User: Which surface of DNA polymerase III subunit chi, from an unclassified Ferrovum, does this nanobody cover?

Target: MTRIDFYTHVKDQVLVAQKLIQKAWEQKKTIWVRTATQHQAETLDALLWQINPTSVIPHCLSNDPIANEVPIVIDCAGQTPWHHDCLVNLHPERFDYFARFQRLLEIVSIDEQDRQAARLRFQYYRDRGFEIYTHDLSRK

Starting nanobody: EVQLVESGGGLVQAGGSLGLSCSASGLTFSTYIMGWYRQAPGKQREFVARINYKDRTNYADTVKGRFTISRDNAKNTVYLQMNSLKPEDTAVYYCSSVTPRGDQYWGQGTLVTVSS

Model: It covers a patch of helices and loops, where the target's W49, P53, V56 and I66 offer nonpolar surface alongside the acidic D45, D64 and E69. Every structure and outcome here is predicted, and nothing is measured. Numbering runs sequentially along each chain, with no antibody scheme.

User: What does N52->F do in the binder's CDR2?

Model: N52 rests against the target's W49. The variant ranks far lower than the start, which remains the reference, the best design so far. No reliable pose emerges, perhaps because phenylalanine is too bulky or nonpolar here.

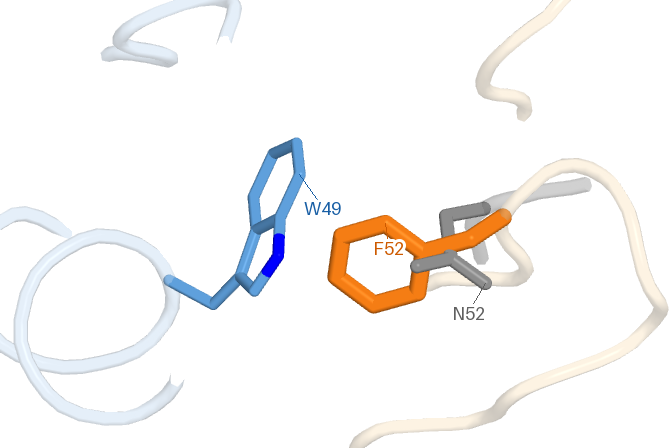
N52->F beside target W49, with the old side chain gray, the new one orange and target residues blue. Here and below, any dashes link polar atoms that lie close in one sampled model; the text follows the consensus of the predictions, so the two can differ.

User: And T99->S, in CDR3?

Model: T99 makes no consistent contact with the target. Serine ranks higher and joins the reference. It has no lasting contact either, but binder N58 gains a hydrogen bond to the target's W49 backbone, suggesting an indirect effect.

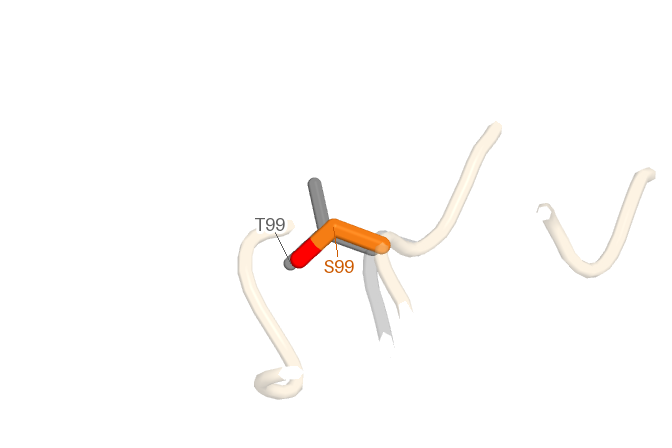
T99->S, with no target residue near enough to draw.

User: Next door, P100 lies against the target's I66 and E69. What about P100->E?

Model: That ranks far lower. Glutamate loses I66 and brings a negative charge close to E69, and both probably hurt.

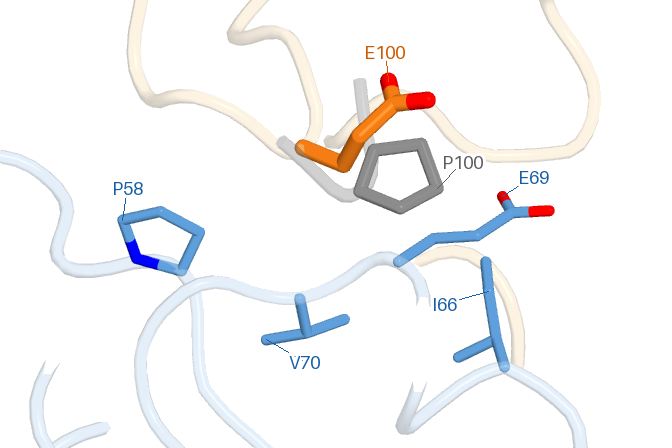
P100->E with target P58, I66, E69 and V70.

User: How do R56->T and N58->D fare together in CDR2?

Model: R56 forms a salt bridge with target D45, N58 bonds to the W49 backbone, and both lean on W49. The pair ranks lower. Both new residues still touch W49, but the bridge and that bond disappear, as does binder R50's bond to the target's P53 backbone. Neither replacement can be blamed alone.

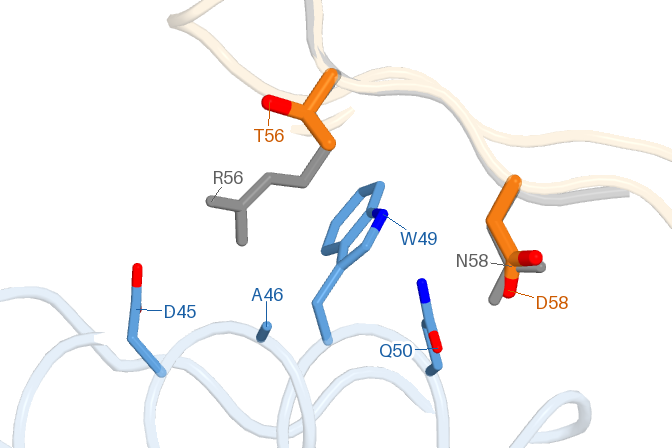
R56->T and N58->D with target D45, A46, W49 and Q50.

User: What about N58->T with P100->N?

Model: In the reference, N58 engages target W49, while P100 meets I66 and E69. This variant ranks far lower. T58 hydrogen-bonds to W49 and N100 to E69, yet the I66 contact is gone. Polar bonds may be a poor exchange for nonpolar packing, though the two effects are entangled.

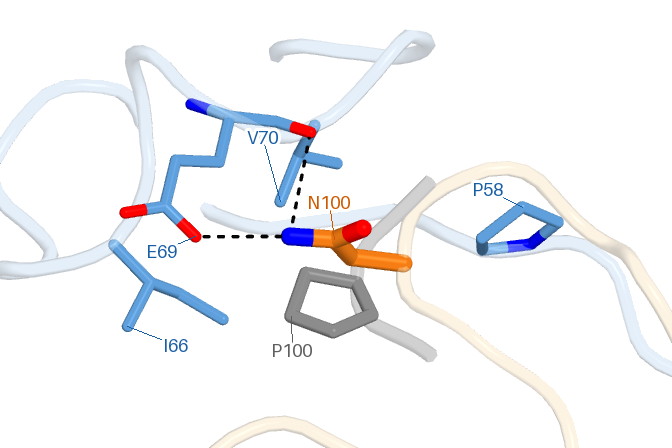
P100->N with target P58, I66, E69 and V70.

User: Suppose the proline touching target I66 and E69 gives way to another nonpolar residue, P100->I?

Model: The design ranks far lower. Isoleucine keeps only E69. Binder T31 also loses I66, and N58 loses its bond to W49, hinting that proline's rigid ring helps seat the wider interface.

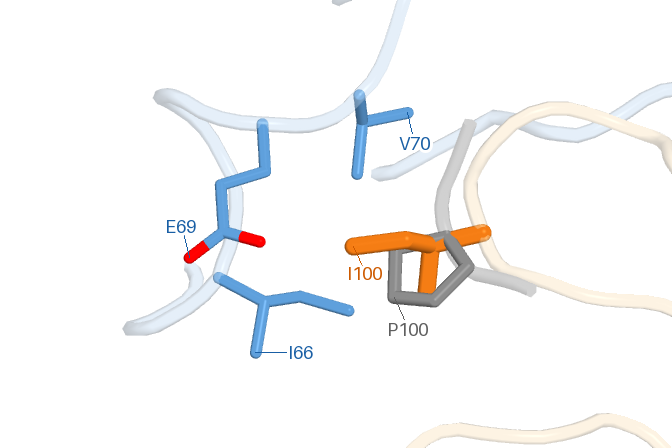
P100->I with target I66, E69 and V70.

User: What happens with Y53->S in CDR2?

Model: Y53 hydrogen-bonds to target D64 and lies against D64 and I66. With serine, the design ranks lower. No persistent contact remains there, presumably because the short side chain cannot reach that target loop.

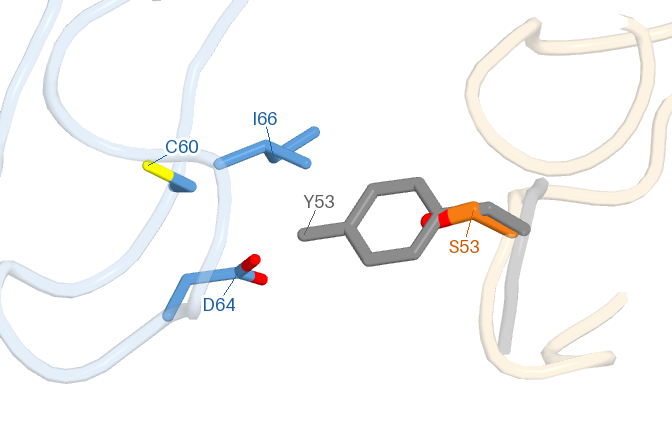
Y53->S with target C60, D64 and I66.

User: And P100->W, putting a large ring where proline meets target I66 and E69?

Model: It ranks far lower. Tryptophan spreads over E69, V70 and P71 but misses I66. The added surface apparently cannot make up for proline's fit.

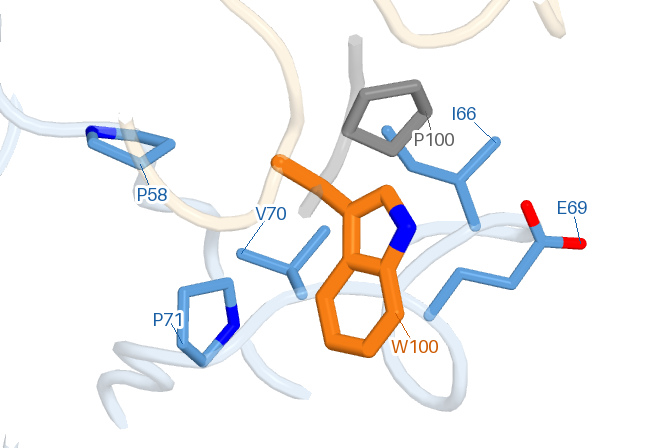
P100->W with target P58, I66, E69, V70 and P71.

User: R56 pairs with target D45 and touches W49. What does R56->Q do?

Model: The ranking is about level, and the reference keeps arginine. Glutamine only grazes W49, and both the salt bridge and binder R50's bond to the target's P53 backbone vanish. Neither seems essential.

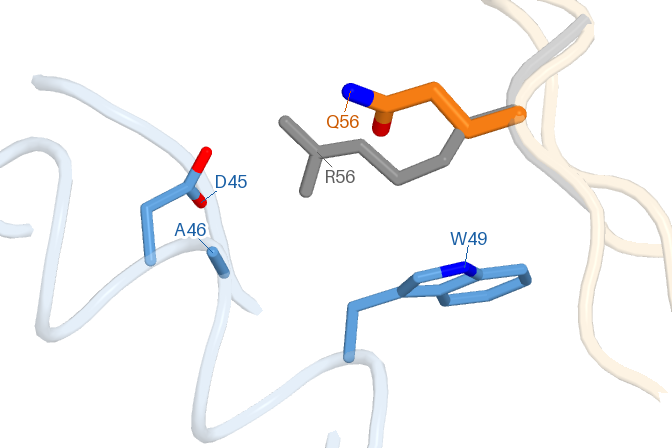
R56->Q with target D45, A46 and W49.

User: How about K54->I in CDR2 with G102->K in CDR3?

Model: K54 makes a salt bridge with target D64, and G102 just brushes P58. Together the replacements rank far lower, and the binder cannot be placed with confidence. Losing the bridge or crowding the glycine's position could be responsible, but no contacts are available to decide.

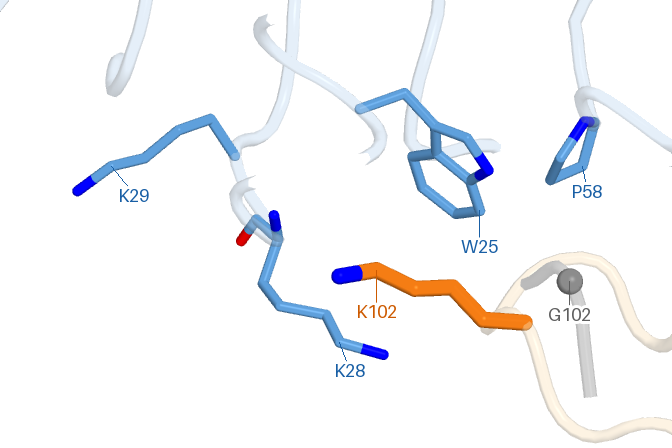
G102->K with target W25, K28, K29 and P58.

User: What does R56->H do, in place of the arginine on target D45 and W49?

Model: This one ranks lower. Histidine loses the bridge and scarcely reaches W49. The same holds for glutamine at no evident cost, so the contacts leave the difference unexplained.

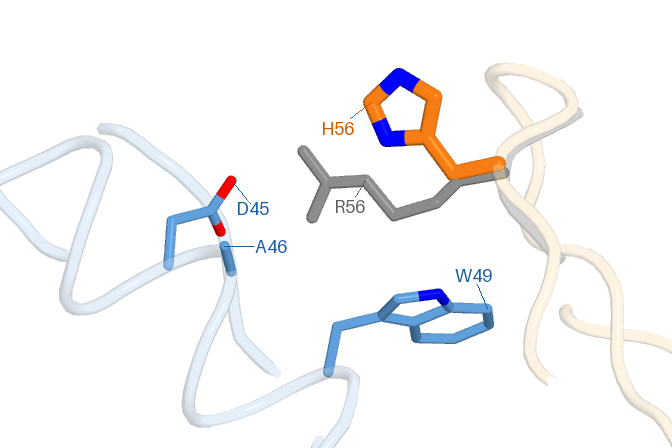
R56->H with target D45, A46 and W49.

User: And I33->V in CDR1 with I51->P in CDR2?

Model: I33 sits against target W49 and V56, while I51 only skims W49. The combination ranks far lower and yields no dependable pose. Valine may leave a gap, or proline may distort the backbone leading into CDR2.

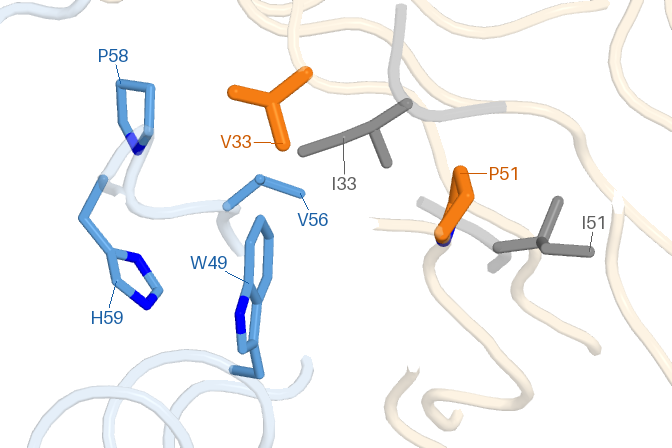
I33->V and I51->P with target W49, V56, P58 and H59.

User: What if T57->N in CDR2 accompanies P100->I?

Model: T57's backbone hydrogen-bonds to target W49, and P100 contacts I66 and E69. The result ranks far lower. N57 preserves the backbone bond, but binder positions 100 and 31 both lose I66. P100->I does that alone, so it probably suffices to explain the drop.

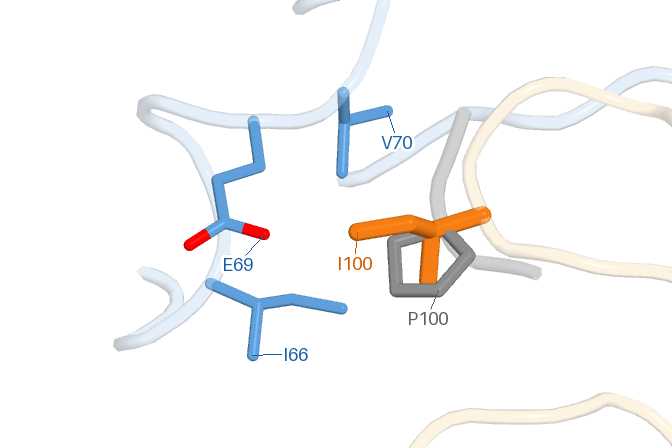
P100->I with target I66, E69 and V70.

User: What about N52->H, at the asparagine resting on target W49?

Model: Histidine ranks higher, giving a new reference that also carries S99. It stays against W49, although binder R50 loses its bond to that residue's backbone. A compact, polar ring may suit this spot better than phenylalanine does, but the contacts alone do not explain the gain.

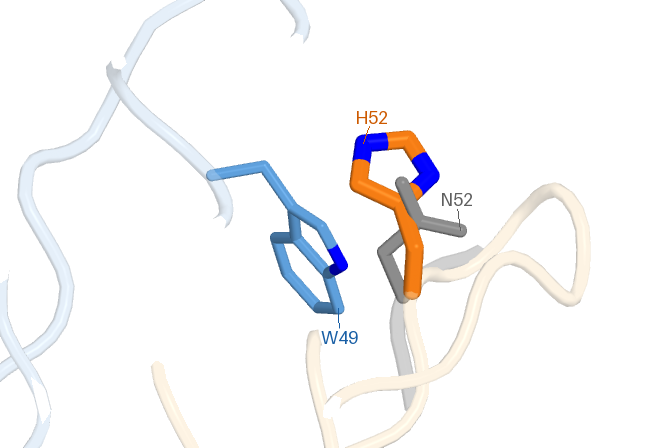
N52->H beside target W49.

User: How do Y53->D and N58->S fare?

Model: Y53 engages target D64 and I66, and N58 touches W49 and bonds to its backbone. This pair ranks far lower, with no trustworthy placement. Aspartate removes the ring and may repel D64, though serine could contribute too.

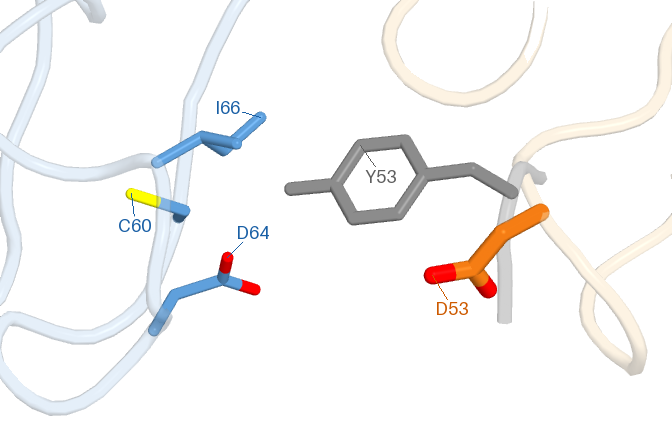
Y53->D with target C60, D64 and I66.

User: And N58->L, together with V98->F in CDR3?

Model: N58 has its packing and hydrogen bond at target W49, and V98 touches V56. The variant ranks higher and becomes the reference. L58 gives up the bond but lies across W49, Q50 and P53, while F98 stays on V56. The binder's framework Y37 gains a hydrogen bond to the target's T54 backbone, and R50 regains its bond to W49. Fuller nonpolar packing is a plausible reason, though neither replacement can take the credit alone.

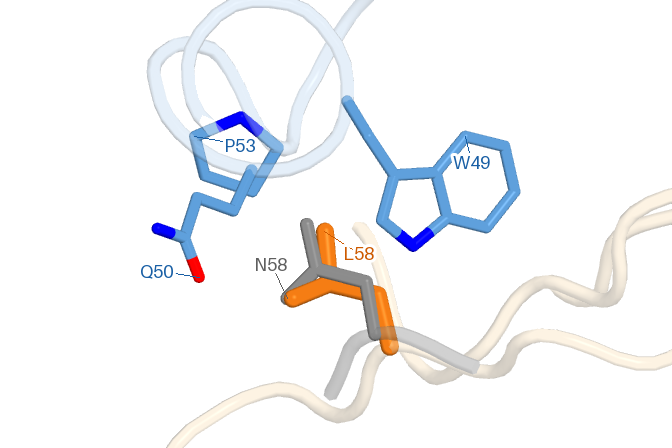
N58->L with target W49, Q50 and P53.

User: Which design comes out best overall?

Model: The one carrying N52->H, N58->L, V98->F and T99->S. It ranks far higher than the start, and its interface is predicted with confidence.

Final nanobody: EVQLVESGGGLVQAGGSLGLSCSASGLTFSTYIMGWYRQAPGKQREFVARIHYKDRTLYADTVKGRFTISRDNAKNTVYLQMNSLKPEDTAVYYCSSFSPRGDQYWGQGTLVTVSS

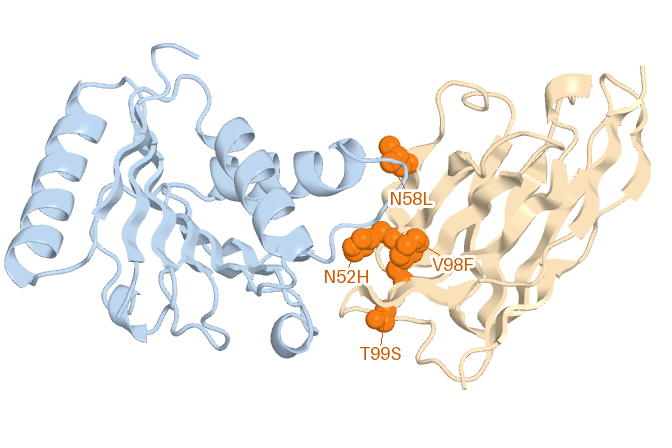
The whole final complex, with the target pale blue, the binder pale orange and side chains that differ from the start as orange spheres.

User: So what does this target want from a binder?

Model: The predictions favor surrounding the target's W49, here with binder I33, R50, H52, R56 and L58, plus a backbone bond from T57. Position 52 does best with a small polar ring. Leucine at 58 and phenylalanine at 98 are favored as a pair, covering target P53 and V56 along with framework F47. Binder R50 and Y37 supply hydrogen bonds to the target's backbone, and serine at 99 seems to help indirectly.

Around target D64 and I66, the predictions favor tyrosine at binder position 53 and proline at 100, with T31 and the positive K54 alongside. The salt bridge to target D45 looks optional, since binder position 56 accepts glutamine, though histidine ranks lower.

Above all, they argue against replacing P100, as every alternative tried loses target I66. They also disfavor phenylalanine at 52, a short side chain at 53 and, more tentatively, negative charge facing target D64 or E69.